Redesigning a minibinder for a flavin reductase family protein

The target is a flavin reductase family protein from Actinomycetes: MTSIMGDADMEAPAAVDPLLLRSAMGRFATGVTVISNASETGDVHAMTANAFMSVSLDPALVLVSLGNRAKMAARLGDSDHYGVSILAHSQESIARRFAGSQHPMPPPLFDWLGRVPVVAGSLVQLGARIVDRHIAGDHTLFIAEVQQLQLRDGEPLLFHTGSFKLVQVGVTNSLWES

The starting minibinder is: SLTKEQFLEAVEYLQENYLVEDEDLKLMRKYYKEYKENGDEEAYIKLAYIMAKYDPDGFFFYLFQ

Folding the sequences together gives this model.
């Protein structure tokens, strides 16, 4: 709208309430990841995120969306790699540690995929080279080519409606198995 | 609700892991105080909006339950 806002019938639509948008997005159940990298001195930095997605199979691309105010976003701006750990159902305490909950005394163990740290015991550990950084509003999309990938059997940790949750085992698997 | 200890721990985490604007930090402390000392529900809502700038996915949601 212009500086002559006296014309009341020319109103722009109200911006969507950020808390309502967060609540709406919370209904979209996701897995939980830990995004990690290492400094030049070998210090591991890690942050819990659920804004992770597959992008492409050829080339093999993934994406993580991080708020521009996160120090991890700045670190990935200056780095050429990141690790992704898709957390298992038993790893809720690790998810909470890197999401601003109370810090348990010992940090979790990290495995290393070359120079890329990843959380030990996760369902999926991947190391990826950043190929594009796209600023999208108050976030940056870090598109990366997967270079190392390790999988483990198990059930995922889920995030839904602001809470960590578990998959109900058996029902879906039975349908696919028959 | 959010105890003083929990609030201070959350602020410390934000400063450690996020580029927290000085004004937001000042406002978070102000609104928390108004909420806890006066029961000001509007201050609690304002605090939630500021926290959402740094935790858009709602991982801090446990702190407000």
């Amino acid at each position: 709208m212009t500086s002559i806002m006296g014309d009341a019938d020319m109103e722009a639509p109200a911006a969507v309430d950020p808390l309502l948008l967060r609540s709406a997005m919370g209904r979209f159940a996701t897995g939980v990841t830990v995004i990690s990298n290492a400094s030049e001195t070998g210090d591991v930095h890690a942050m819990t995120a659920n804004a992770f997605m597959s992008v492409s199979l050829d080339p093999a691309l993934v994406l993580v969306s991080l708020g521009n105010r996160a120090k991890m976003a700045a670190r990935l701006g200056d780095s050429d790699h990141y690790g992704v750990s898709i957390l298992a159902h038993s790893q809720e305490s690790i998810a909470r540690r890197f999401a601003g909950s109370q810090h348990p005394m010992p940090p979790p163990l990290f495995d290393w995929l070359g120079r890329v740290p990843v959380v030990a015991g996760s369902l999926v550990q991947l190391g990826a080279r950043i190929v594009d950084r796209h600023i999208a509003g108050d976030h940056t999309l870090f598109i990366a080519e997967v270079q190392q990938l390790q999988l483990r059997d198990g059930e995922p940790l889920l995030f839904h409606t602001g809470s960590f949750k578990l998959v109900q085992v058996g029902v879906t698997n039975s349908l696919w198995e028959s | 609700s959010l105890t003083k200890e929990q609030f201070l721990e959350a602020v410390e985490y934000l400063q450690e892991n996020y580029l927290v604007e000085d004004e937001d930090l000042k406002l978070m402390r102000k609104y928390y105080k108004e909420y806890k000392e006066n029961g000001d529900e509007e201050a609690y809502i304002k605090l939630a909006y500021i926290m959402a700038k740094y935790d858009p996915d709602g991982f801090f949601f446990y702190l407000f339950q």

All structures and binding effects here are model predictions, so experiments could tell a different story.

Is the Y49E mutant predicted to bind the target more strongly than the starting design?

Result: No, it appears to bind more weakly. In binder helix 3, Y49 hydrogen bonds to target D17 and lies against target D17, P18 and L19. Glutamate only grazes target L19. Losing the ring's broad surface and bringing a negative charge near an aspartate could both contribute. The starting design remains the parent.

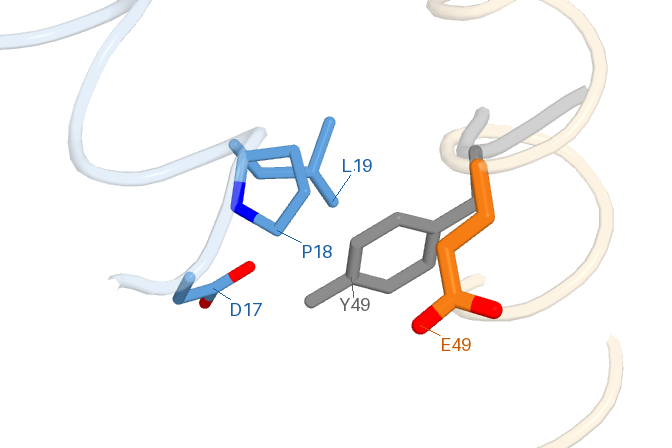
Y49E beside target D17, P18 and L19, with the old side chain gray, the new one orange and target residues blue. Only one of the repeated predictions is pictured each time, with dashes for its possible hydrogen bonds; the description keeps to bonds found in a majority of the models.

If the parent acquires Q15L/D55V/P56H, which way does predicted binding move?

Result: Downward, most likely. In the parent, the backbones of Q15 and D55 hydrogen bond to target K71 and R22 respectively, and P56 rests against target H139. The mutant has no reliable modelled placement, so its contacts cannot explain the drop. The edits are discarded.

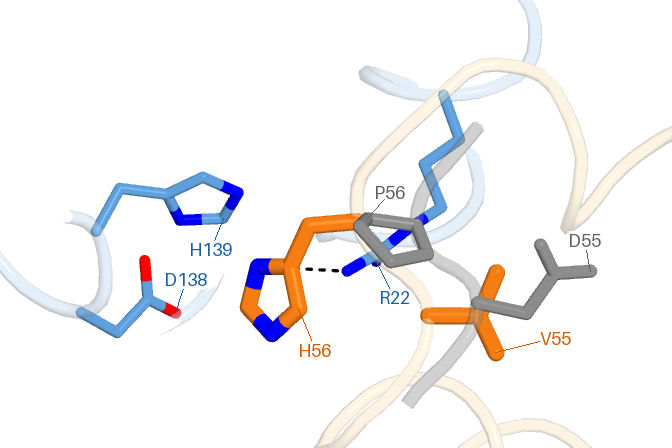
P56H and D55V with target R22, D138 and H139.

Does E9Y/Y49F/F59S/Y62Q do anything to predicted binding?

Result: Yes, it weakens it. The parent's E9 touches target Q102, while Y49 and Y62 hydrogen bond to target D17 and R96. F59, in helix 4, nestles among target T48, A49, N50, A99, F159 and F164. Serine would leave much of that pocket empty, but the mutant's pose is uncertain and no edit can be singled out. The parent stays.

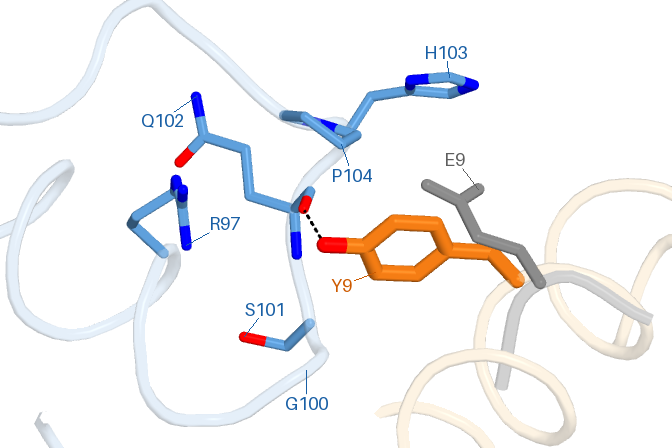
E9Y with target R97, G100, S101, Q102, H103 and P104.

How would you describe the predicted impact of Y62H on binding?

Result: Negligible, most likely. Like tyrosine, histidine at this helix 4 position hydrogen bonds to target R96, so one polar ring seems able to stand in for the other. The parent keeps Y62.

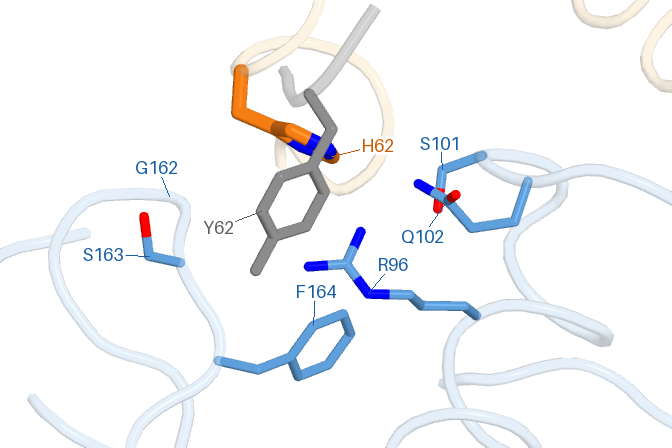
Y62H with target R96, S101, Q102, G162, S163 and F164.

If only mutants with better predicted binding are kept, does Y13P/A52I/D55N/Y62H qualify?

Result: It doesn't; predicted binding goes down. Binder Y13 hydrogen bonds to the backbone of target F98 and covers target A99 and G100, whereas proline retains only G100 and may distort helix 1. N55 loses the backbone bond to target R22, and H62 now just brushes R22. There are gains too: I52 fits against target P18, L19 and R22, which alanine scarcely reaches, and binder N17 picks up the bond to F98. The losses seem to outweigh them.

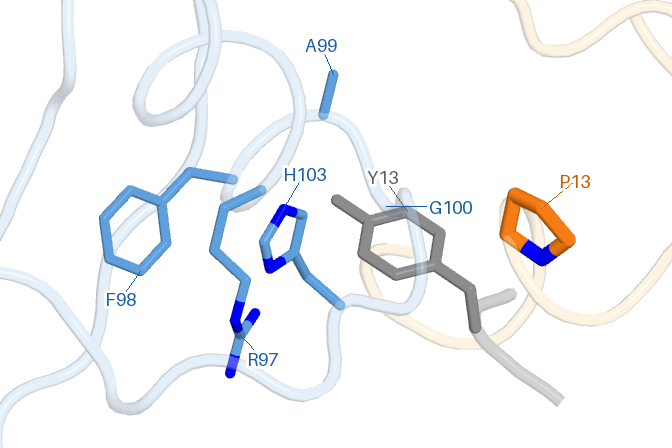
Y13P with target R97, F98, A99, G100 and H103.

Is Y54M/D57N/F61L predicted to be a stronger or weaker binder than the parent?

Result: Much weaker. The parent's Y54 leans on target R69 and its D57 on target N50, while F61 has no lasting contact with the target. Tyrosine offers arginine a flat face that methionine lacks, but with no dependable pose for the mutant, the cause stays open. The parent is unchanged.

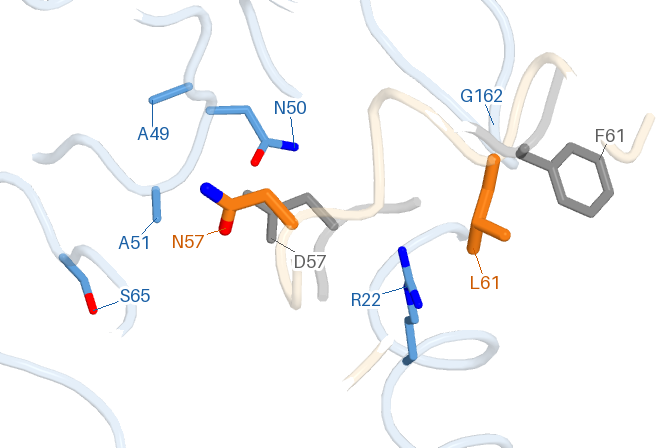
D57N and F61L with target R22, A49, N50, A51, S65 and G162.

Is Q15I/P56V/F59Y/F61Q predicted to bind more strongly?

Result: No, it appears to bind far more weakly. The edits affect the binder residues that meet target K71 and H139, along with the F59 anchor and the non-contacting F61. A new hydroxyl at 59 could be hard to accommodate in a largely nonpolar pocket, though the mutant cannot be placed well enough to check. None is kept.

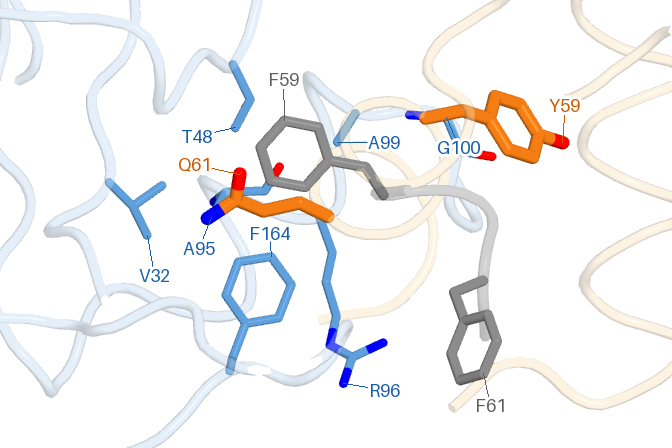
F59Y and F61Q, laid onto the parent's pose, with target V32, T48, A95, R96, A99, G100 and F164.

Suppose the parent gains Y18F: where does predicted binding go?

Result: Upward, most likely. In the loop after binder helix 1, both rings sit against target M47, R69 and A70, and binder K53 now also lies along target R69. Tyrosine's hydroxyl has no hydrogen bond to the target, so removing it may spare the cost of burying a polar group near methionine and alanine. This mutant becomes the parent.

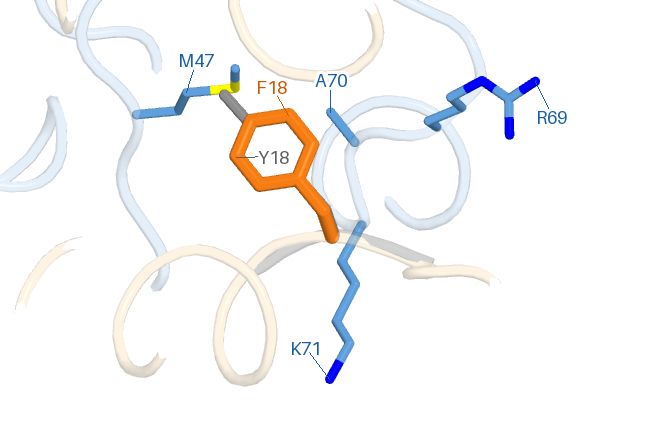
Y18F with target M47, R69, A70 and K71.

Does D57P make any difference to predicted binding?

Result: Yes, it weakens it. Both residues touch target N50 from the loop between binder helices 3 and 4, so the contacts don't explain the change. Proline may restrict the loop, or the negative charge may be missed. D57 stays.

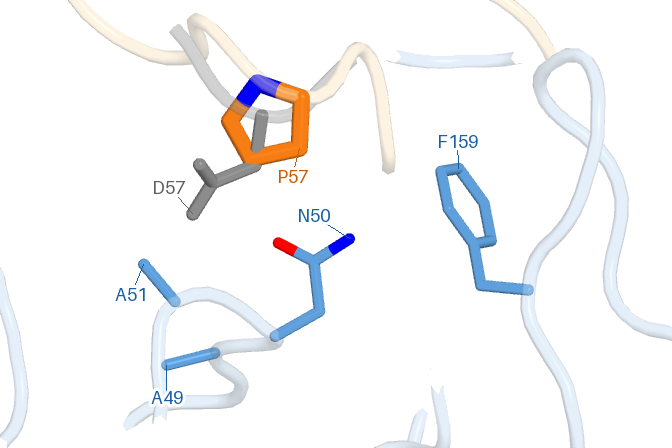
D57P with target A49, N50, A51 and F159.

What is the expected impact of E9A/A10M/K53Y/Y62F on binding?

Result: Negative, most likely. Binder A9 loses target Q102, and position 10 makes no regular contact before or after. Y53 removes a positive charge near target R69 but hardly reaches that residue. Meanwhile F62 spreads across target R96, F159, G162, S163 and F164, where this parent's Y62 only skims G162. That extra surface does not rescue the combination, which is dropped.

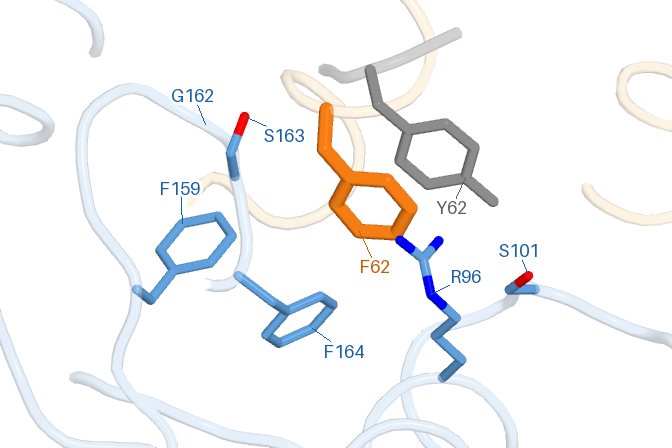
Y62F with target R96, S101, F159, G162, S163 and F164.

Does F18V/G58R/F59H earn a place by improving predicted binding?

Result: It doesn't; predicted binding falls sharply. Binder V18 keeps target R69 but loses M47 and A70. H59 touches target M47 and A99 and hydrogen bonds to the T48 backbone, giving up F159 and F164. R58 bonds to the backbone of target R22 but puts two positive charges close together. The salt bridge from binder E21 to target R69 also disappears. The new hydrogen bonds seem poor compensation for two phenylalanines.

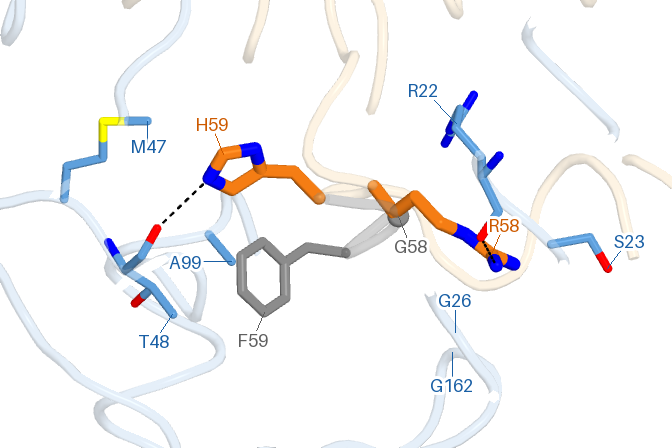
F59H and G58R with target R22, S23, G26, M47, T48, A99 and G162.

Compared with the parent, is Y13L/Y49F/F60I/Q65E a stronger or weaker predicted binder?

Result: Weaker, by a wide margin. Neither L13 nor F49 has the hydroxyl with which the parent's tyrosines can bond to target F98 and D17. The parent's F60 touches target G100, while its Q65 has no consistent partner. The missing hydroxyls are plausible suspects, but the mutant's pose is too uncertain to say. The parent stands.

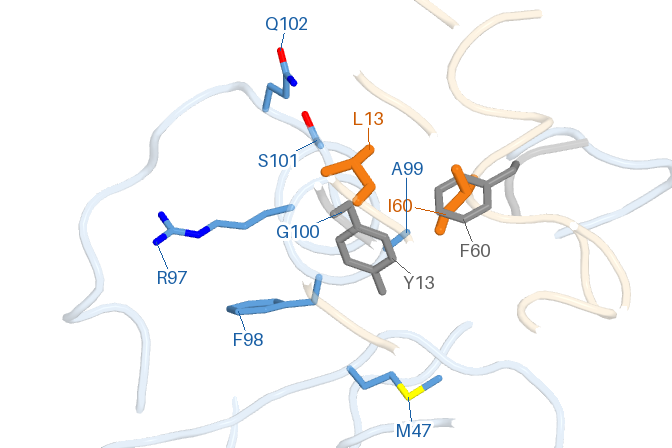
Y13L and F60I with target M47, R97, F98, A99, G100, S101 and Q102.

Is F18I/A52D/Y54W predicted to bind more tightly?

Result: No, it appears much weaker. Binder F18 and Y54 both contact target R69, and these edits reshape both rings. D52 brings a charge to a spot near target L19, although target R22 is close too. No trustworthy pose emerges to separate these effects, and the edits are left behind.

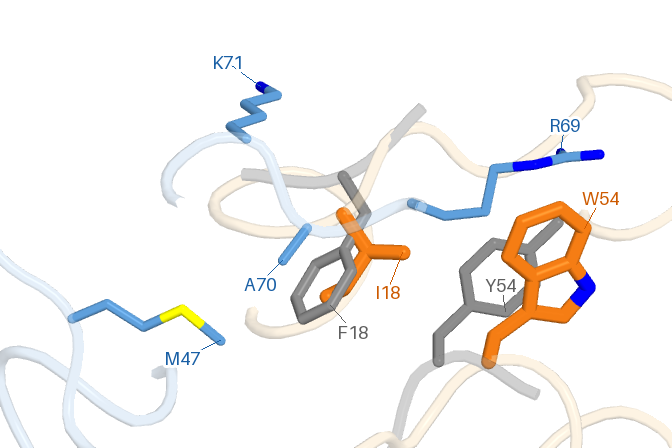
F18I and Y54W with target M47, R69, A70 and K71.

If the parent takes on P56S, which way does predicted binding shift?

Result: Probably nowhere; it stays flat. The binder's proline rests against target H139, and serine hydrogen bonds to it instead. The new bond may just offset the lost packing and loop rigidity. The parent keeps P56.

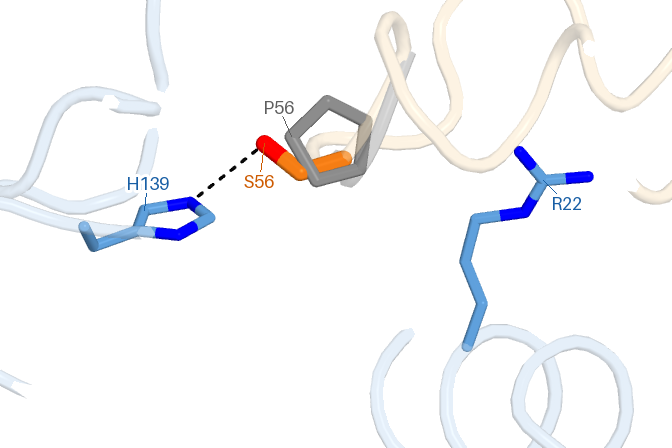
P56S with target R22 and H139.

Does L19F/I45K/A52V/Y62L change predicted binding at all?

Result: Yes, it strengthens it. Binder F19 preserves the backbone-to-backbone bond with target R69 and extends leucine's contact with target K71 to A70 and A74. V52 settles against target P18, L19 and R22, much as isoleucine did. L62 meets target R96 and F164, and position 45 stays clear of the target. Better nonpolar filling is a reasonable explanation, though no single edit can take credit. All four enter the new parent.

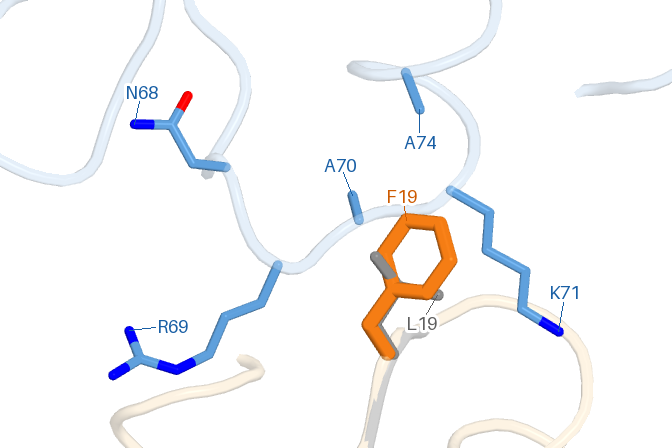
L19F with target N68, R69, A70, K71 and A74.

How would you describe the predicted effect of E12K/A48L/P56S?

Result: Positive, most likely. Binder K12 reaches target Q102, where glutamate had no stable contact. L48 offers target L19 a larger nonpolar partner than alanine. S56 hydrogen bonds to target H139, and the backbones of S56 and D57 take over from D55 in bonding to target R22. Binder L62 also gains target F159 and S163. P56S alone was neutral in the previous parent, so the gain may come from the other edits or from the combination. All three are kept.

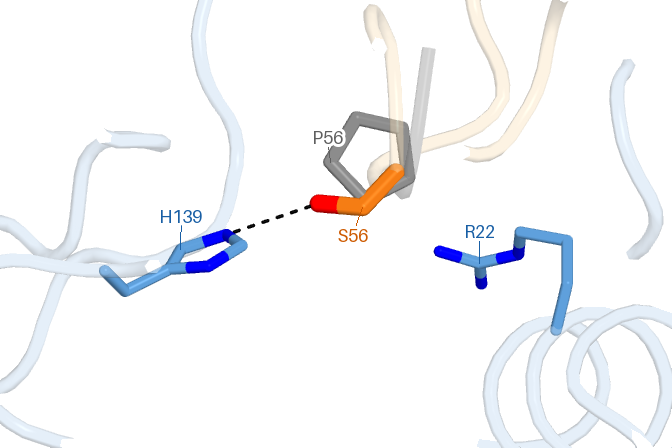
P56S with target R22 and H139.

The best design overall carries E12K/Y18F/L19F/I45K/A48L/A52V/P56S/Y62L. It is predicted to bind far better than the start, with a confidently modelled interface: SLTKEQFLEAVKYLQENFFVEDEDLKLMRKYYKEYKENGDEEAYKKLLYIMVKYDSDGFFFLLFQ

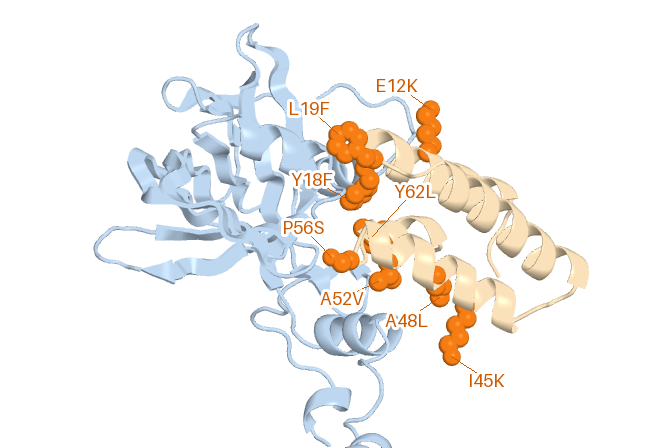
The final complex, with the target pale blue, the binder pale orange and side chains that differ from the start as orange spheres.

So what does this target want? The predictions favor aromatic rings at binder 18, 19 and 54 around target M47 and R69 to A74, with backbone hydrogen bonds holding target R69 and K71. Phenylalanine beats tyrosine at 18, the only gain traced to a single edit. They also favor keeping F59 against target T48 to N50, A99 and F159, and Y13 over target A99 and G100. Every mutant changing either fares worse, though always with other edits present.

Near target D17 to R22, the predictions favor tyrosine at binder 49 for its hydrogen bond and surface, joined by aliphatic residues at 48 and 52. The binder loop at 56 and 57 supplies backbone bonds to target R22, and 56 accepts proline or serine. Position 62 is fairly tolerant, with leucine covering target F159 and F164 in the best design.

The clearest things to avoid are glutamate at binder 49 and proline at 57, each predicted to weaken binding alone. Evidence from combined edits also argues against shrinking the ring at 18, making 59 polar, or placing an arginine beside target R22.